Fitting a nanobody to a deaminase surface

A protein surface that mixes hydrophobic and charged side chains poses a double problem: a binder must cover the nonpolar patches without stripping water from charges it cannot satisfy. The site considered here, formed by helices, loops and a little strand on 2-iminobutanoate/2-iminopropanoate deaminase from Acidobacteriota, was such a surface.

The target sequence was: MNLMKSARTKQSLVLAALITLSASATAFAQNKVIGFTKGTPLSEGYIAGNTLYIAGHIGTDAQGKVIGIDITQQTTNAIVAVKKVIEDAGFQDADIVSVTIYVTDLNDVPAMNAVYKKLIPDPKPARATVQVAGLIGGAKIEISAIAVKH

The starting binder, a 123-residue nanobody, was: QVQLQESGGGLVQPGGSLRLSCAASGFISKFDSMNWVRQAPGEGREWVSSIYPGFDVSYYADSVKGRFTIARDNVKNTLYLLMDSLKSDDTAVYYCARAPIGRLYGRLGYESWGQGTQVTVSS

The two are predicted to dock like this:
């Protein structure tokens, strides 16, 4: 009687511990790529654990053009592209914790900020804004971000 | 599949107004832009205006800024272009077009087009 109760109690505790460990291991094993096309040099997003790394996006229009497109339209296009990566990854815009903004002209920052403040939710993420010598395709702006799921 | 149908074109005097409509059937993502593009006789297509209806943001070519207004009724799934202060240079076939947001290394461009509606500003 007592030996059979003791053996069942030990088996139940061991089984519960194994289930808990298996669930934890499964949670760590999954990275997910967003928007990778074979033969290209990058993914649009990359999930590692609870963190989404979002590639830099320039603000191309529907025809793939950036030349002759003003900073407010380029900023909108870039932010909307970042938001699409966030949605495809199963994250929310509120999960954005870090943003890096590359511009070719710091005089564009006030107009860029007007768009950014409208489209990025409060509380605003941490941000760096830097001037660079040039961007791919002659773009005025490129935006990358990091999101963390709560 | 998204299908687009324009209407509301016609003959108008300089300084006049028109409202174009584009009825859409099918799903339009909040990440899609909806666009007006025009083509004058013997010329290439010229972008006129865009709206991102999911974000309530709109843009205009310099040639129409302050004269044209783009709007979307999401319930009716209909795009509008209100054209004021029309000039002879505005004479064209006007197309409604849907485009997904640009990708880094992927397909770009307009994926759905309407058949067009003629706007003629009298000489």
């Amino acid at each position: 009687m007592n030996l059979m109760k003791s053996a069942r109690t030990k088996q139940s505790l061991v089984l519960a511990a194994l289930i808990t460990l298996s669930a934890s291991a499964t949670a760590f094993a999954q990275n997910k790529v967003i928007g990778f096309t074979k033969g290209t040099p990058l993914s649009e997003g990359y999930i590692a654990g609870n963190t989404l790394y979002i590639a830099g996006h320039i603000g191309t229009d529907a025809q793939g053009k950036v030349i002759g497109i003003d900073i407010t339209q380029q900023t909108t296009n870039a932010i909307v592209a970042v938001k699409k990566v966030i949605e495809d990854a199963g994250f929310q815009d509120a999960d954005i914790v870090s943003v890096t903004i590359y511009v070719t002209d710091l005089n564009d920052v006030p107009a860029m900020n007007a768009v950014y403040k409208k489209l990025i939710p409060d509380p605003k993420p941490a941000r760096a804004t830097v001037q660079v010598a040039g961007l791919i395709g002659g773009a005025k702006i490129e935006i990358s971000a990091i999101a963390v799921k709560h | 599949q998204v299908q687009l149908q324009e209407s509301g074109g016609g003959l108008v005097q300089p300084g006049g107004s028109l409202r174009l409509s584009c009825a859409a059937s099918g799903f339009i993502s909040k990440f899609d832009s909806m666009n007006w593009v025009r083509q004058a006789p013997g010329e290439g297509r010229e972008w006129v205006s865009s709206i991102y209806p999911g974000f309530d943001v709109s843009y205009y070519a310099d040639s129409v800024k302050g004269r044209f207004t783009i709007a979307r009724d999401n319930v009716k799934n209909t795009l509008y272009l209100l054209m004021d202060s029309l000039k002879s240079d505005d004479t064209a076939v006007y197309y409604c077009a849907r485009a997904p947001i640009g990708r880094l290394y992927g397909r770009l461009g307009y994926e759905s087009w309407g058949q067009g509606t003629q706007v003629t500003v009298s000489s």

Residues were numbered sequentially along each chain, not by an antibody scheme. All structures and binding effects were computed, and none was measured. Each mutant was built on, and compared with, the best design so far, called the incumbent.

The double mutant Y52->S/Y105->V was set against the starting design, and the predicted advantage went to the start. In the binder's CDR2, Y52 had rested on target T76 and hydrogen-bonded to N77, while Y105 in CDR3 had covered target T40, P41 and L42. The mutant could not be placed reliably, and the loss could not be assigned to either missing ring alone.

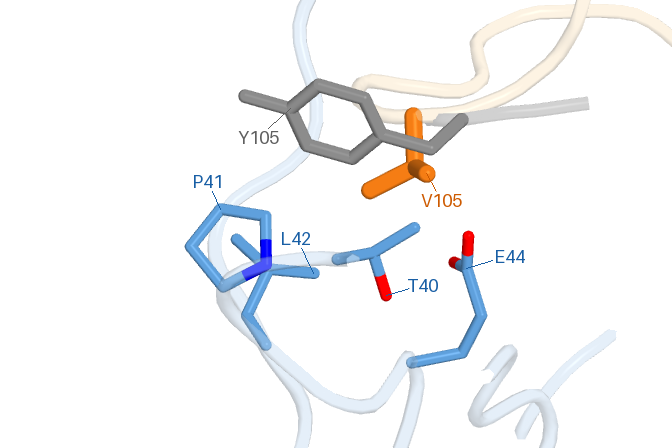
Binder Y105->V is shown beside target T40, P41, L42 and E44, with the old side chain gray, the new one orange and the target residues blue. These views use one predicted model apiece and draw its polar contacts as dashes; the text goes by what most predictions agree on, which may be fewer bonds.

With V57->Y in CDR2, the binder's hold was predicted to loosen. Valine had lain against target K118, and no dependable arrangement emerged for tyrosine. The larger ring may have lacked room.

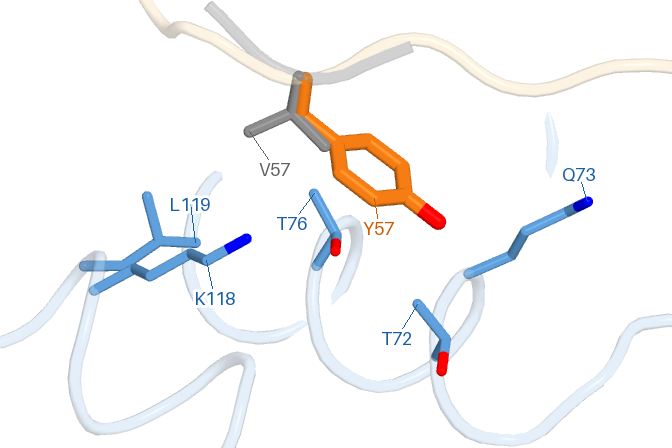
Binder V57->Y is shown with target T72, Q73, T76, K118 and L119.

In the modelled complex, the CDR3 mutant L104->D bound less favorably than the incumbent. Leucine had contacted target L42, E44 and H57, with a backbone hydrogen bond to E44. The mutant's geometry was uncertain, but aspartate plausibly gave up nonpolar contact and brought a like charge toward E44.

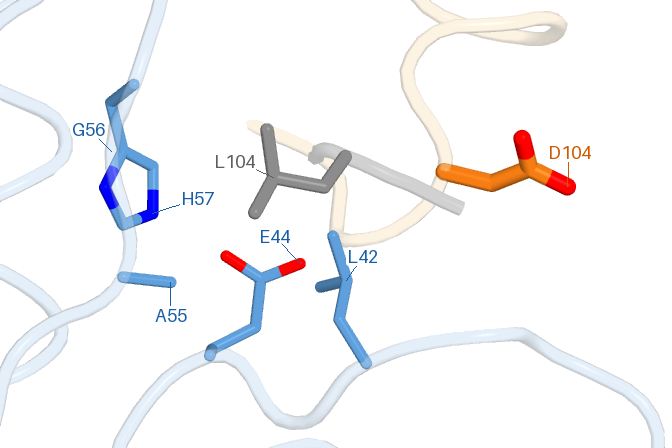
Binder L104->D is shown with target L42, E44 and H57.

Weaker binding was computed for F31->H in CDR1. Phenylalanine had sat on a target helix among V80, K83, K84 and E87. Histidine yielded no trustworthy placement, and its smaller, more polar ring probably suited the valine and the lysines' hydrocarbon stems less well.

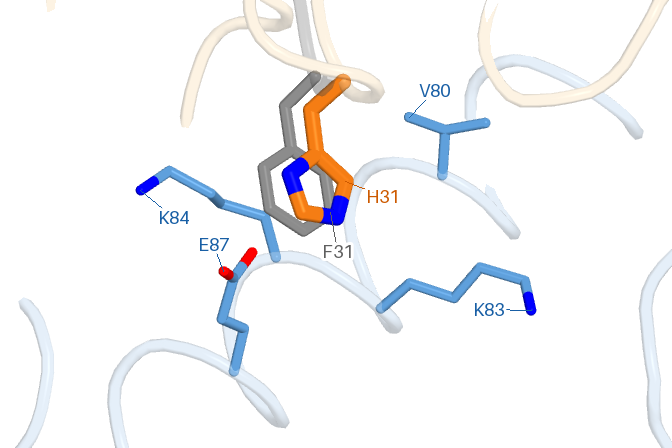
Binder F31->H is shown with target V80, K83, K84 and E87.

Between F31->W and the incumbent, the prediction favored the incumbent. The complex was again unsettled, so new contacts could not be read. Tryptophan offered ample nonpolar surface, which suggested that ring size or shape also mattered on this helix.

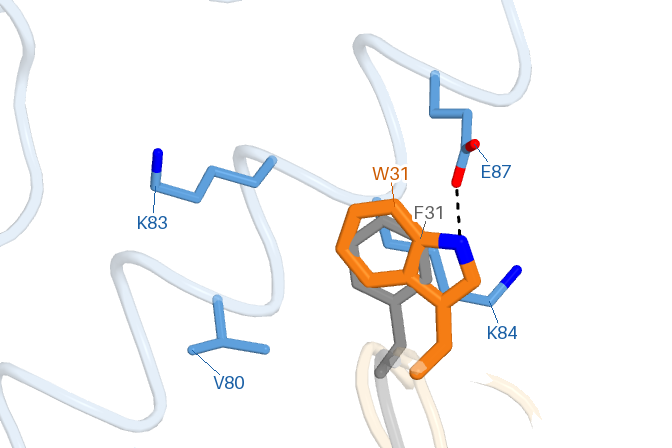
Binder F31->W is shown with target V80, K83, K84 and E87.

With G102->V in CDR3, the hold was expected to tighten, and this mutant became the incumbent. Glycine had only grazed target T60 and A81, whereas valine packed against T60. Binder R103 also gained a salt bridge to target D88, while binder I101 lost contact with target N77. Valine may have helped by filling space or by restricting the loop.

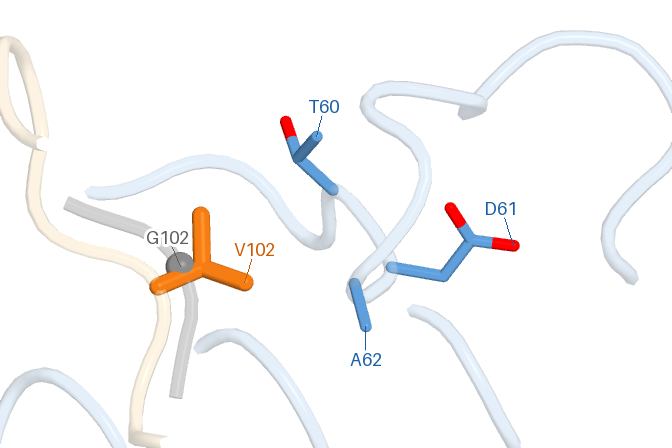
Binder G102->V is shown with target T60, D61 and A62.

In simulation, the CDR2 mutant F55->H bound far less favorably than the incumbent. Phenylalanine had covered target V80 and K83, and histidine left the binder without a reliable position. As at binder position 31, a polar ring seemed a poor cover for this patch.

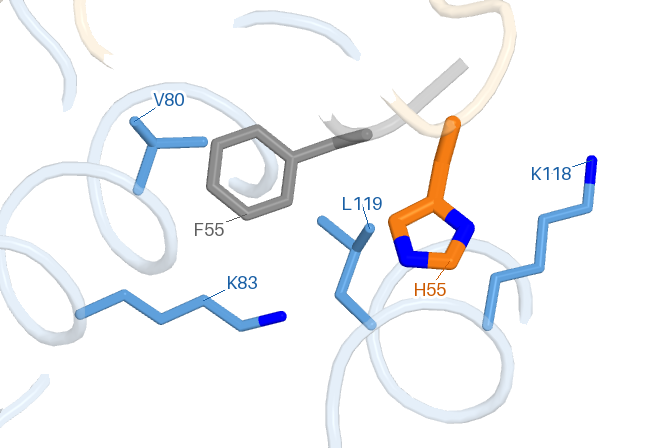
Binder F55->H is shown with target V80, K83, K118 and L119.

Much tighter binding was computed for L104->P/Y110->N, and both CDR3 mutations were carried forward. Proline kept leucine's contacts with target L42, E44 and H57 but lost the backbone hydrogen bond. Tyrosine had touched target Q63, whereas asparagine found no steady partner. The binder shifted, bringing its F31, N35 and V37 against target V80, I67 and V66, respectively, while its Y52, V57 and Y59 lost contact with target V80, T76 and Q73. A stiffer loop or the removal of a bulky ring could have allowed this reseating, but neither mutation was tested alone.

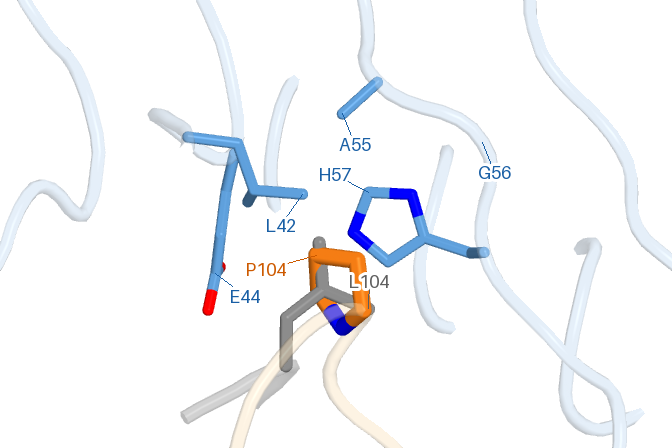
Binder L104->P is shown with target L42, E44 and H57.

Comparing R107->G in CDR3 with the incumbent gave a predicted tie, so arginine stayed. It had formed a salt bridge with target D61 while lying near the like charge of target K65. Glycine merely brushed D61, so an attraction and a repulsion may have been removed together.

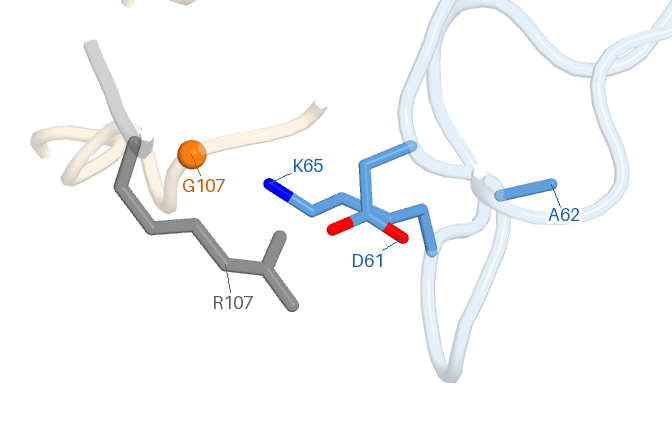
Binder R107->G is shown with target D61, A62 and K65.

Given Y59->M in CDR2, the modelled hold loosened. Tyrosine had packed against target T72 and T76 and hydrogen-bonded to T76. Methionine touched both, and target Q73 too, but lacked that bond, a likely cost. Binder E111 also came near the like charge of target D61, which may have contributed.

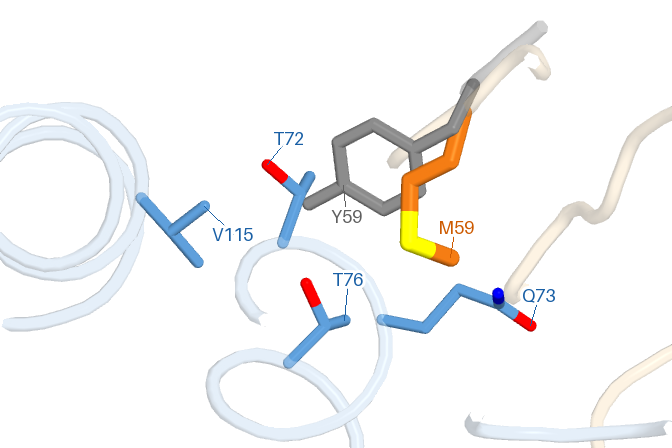
Binder Y59->M is shown with target T72, Q73, T76 and V115.

In the simulated complex, Y105->W bound about as favorably as the incumbent and was not kept. Tryptophan retained tyrosine's contacts with target T40 and L42, though not P41. This target loop apparently accepted either aromatic ring.

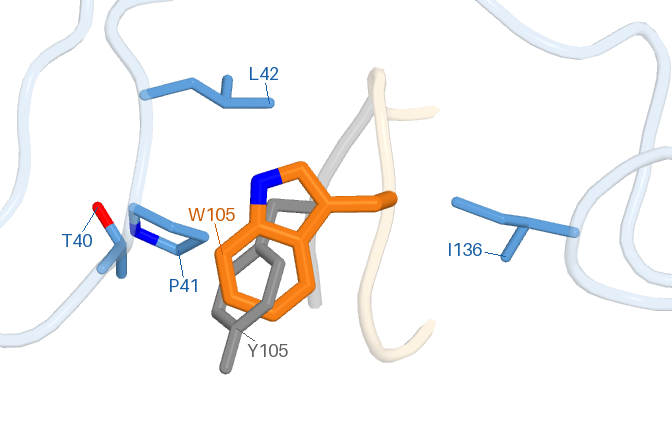
Binder Y105->W is shown with target T40, P41, L42 and I136.

The calculation gave weaker binding for S33->V in CDR1. Serine had scarcely reached target I67, and valine made no lasting contact, so the local contacts explained little. Binder V37 lost its contact with target I67, suggesting an indirect effect.

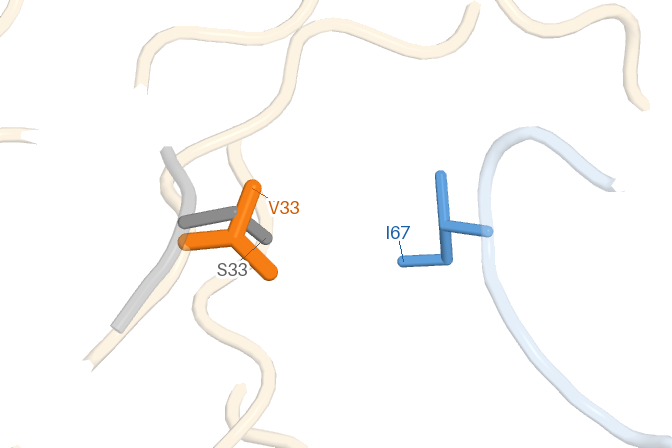
Binder S33->V is shown with target I67.

F31->Y and the incumbent came out about level in predicted binding, and phenylalanine remained. Tyrosine kept target V80 and K84, lost K83 and hydrogen-bonded to E87. Taken with histidine and tryptophan, this pointed to a preference for a single six-membered ring. The salt bridge from binder R107 to target D61 disappeared here, as with Y105->W, at no evident net cost.

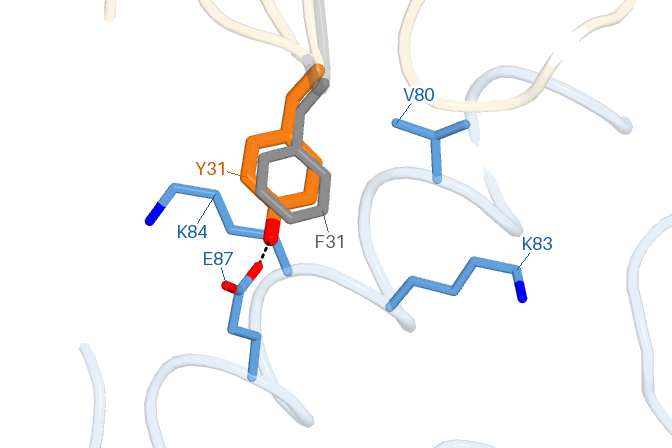
Binder F31->Y is shown with target V80, K83, K84 and E87.

With N35->W in CDR1, the hold was predicted to loosen greatly. Both side chains contacted target I67, but in the mutant binder R45 left target V66 and binder R107 lost its salt bridge. The bulky indole may have wedged the target loop away from the framework, although the contacts did not fully explain so large a loss.

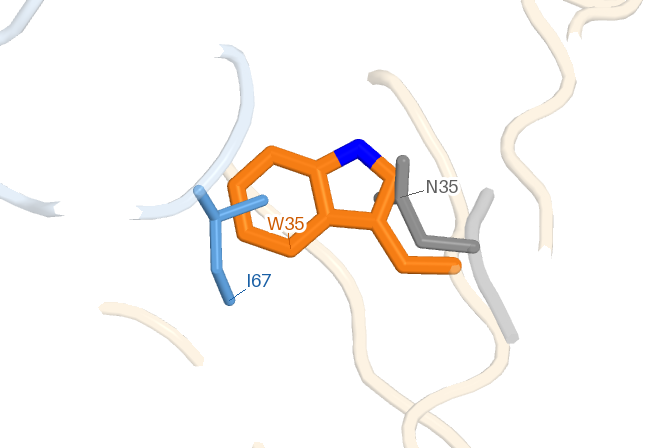
Binder N35->W is shown with target I67.

In the model, the CDR3 mutant R103->S bound more favorably than the incumbent and replaced it. Arginine had formed a salt bridge with target E44, while serine only skimmed E44, H57 and I58. Binder R107 gained a hydrogen bond to the backbone of target I67. Perhaps the bridge had not repaid the cost of ordering and desolvating arginine, or the smaller residue let the loop settle better.

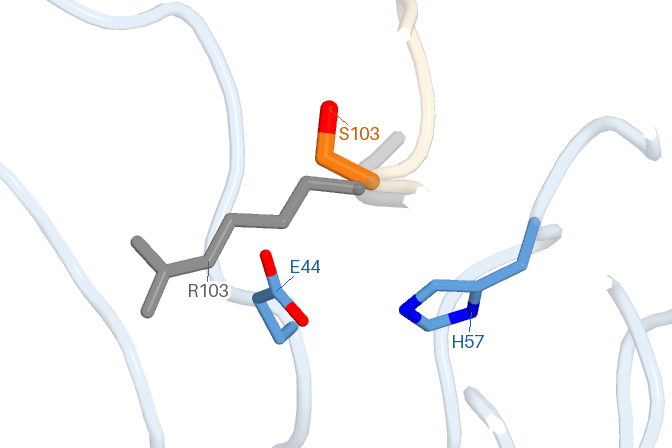
Binder R103->S is shown with target E44 and H57.

Weaker binding was computed for E111->S in CDR3, so glutamate was retained. It had lain against target K65, whereas serine had no stable partner. Hydrogen bonds from binder S50 to target Q73 and from binder R107 to target I67 were also lost. A long acidic side chain beside the lysine may have helped to position the binder.

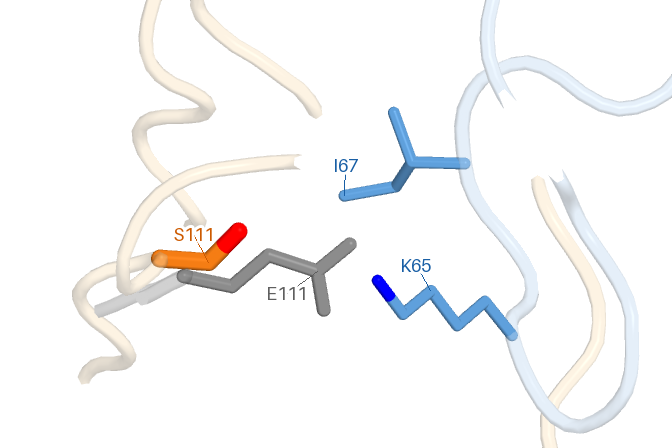
Binder E111->S is shown with target K65 and I67.

The best design overall carried G102->V/R103->S/L104->P/Y110->N, all in CDR3. It was predicted to bind far better than the start, with a confidently modelled interface.

Its sequence was: QVQLQESGGGLVQPGGSLRLSCAASGFISKFDSMNWVRQAPGEGREWVSSIYPGFDVSYYADSVKGRFTIARDNVKNTLYLLMDSLKSDDTAVYYCARAPIVSPYGRLGNESWGQGTQVTVSS

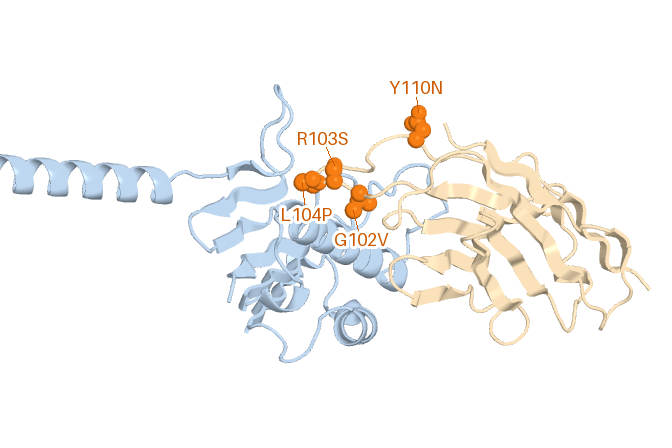
The whole final complex is shown with the target pale blue, the binder pale orange and the side chains that differ from the start as orange spheres.

The predictions favored a binder that laid aromatic rings along the target helix. Around target V80, that meant phenylalanine or tyrosine at binder position 31 and phenylalanine at 55. Binder Y52 and Y59 combined packing with hydrogen bonds to target N77 and T76. Target V66 and I67 were met by binder N35 and the framework residues V37, R45 and W113, although the framework was never varied.

In the binder's CDR3, the predictions favored valine over glycine at 102, serine over arginine at 103, proline at 104 together with asparagine at 110, and glutamate at 111. Tyrosine or tryptophan served at 105, and the salt bridges to target E44 and D61 appeared dispensable. The predictions disfavored histidine at 31 or 55, aspartate at 104, methionine at 59, serine at 111, and extra bulk in the form of tryptophan at 31 or 35, valine at 33 or tyrosine at 57.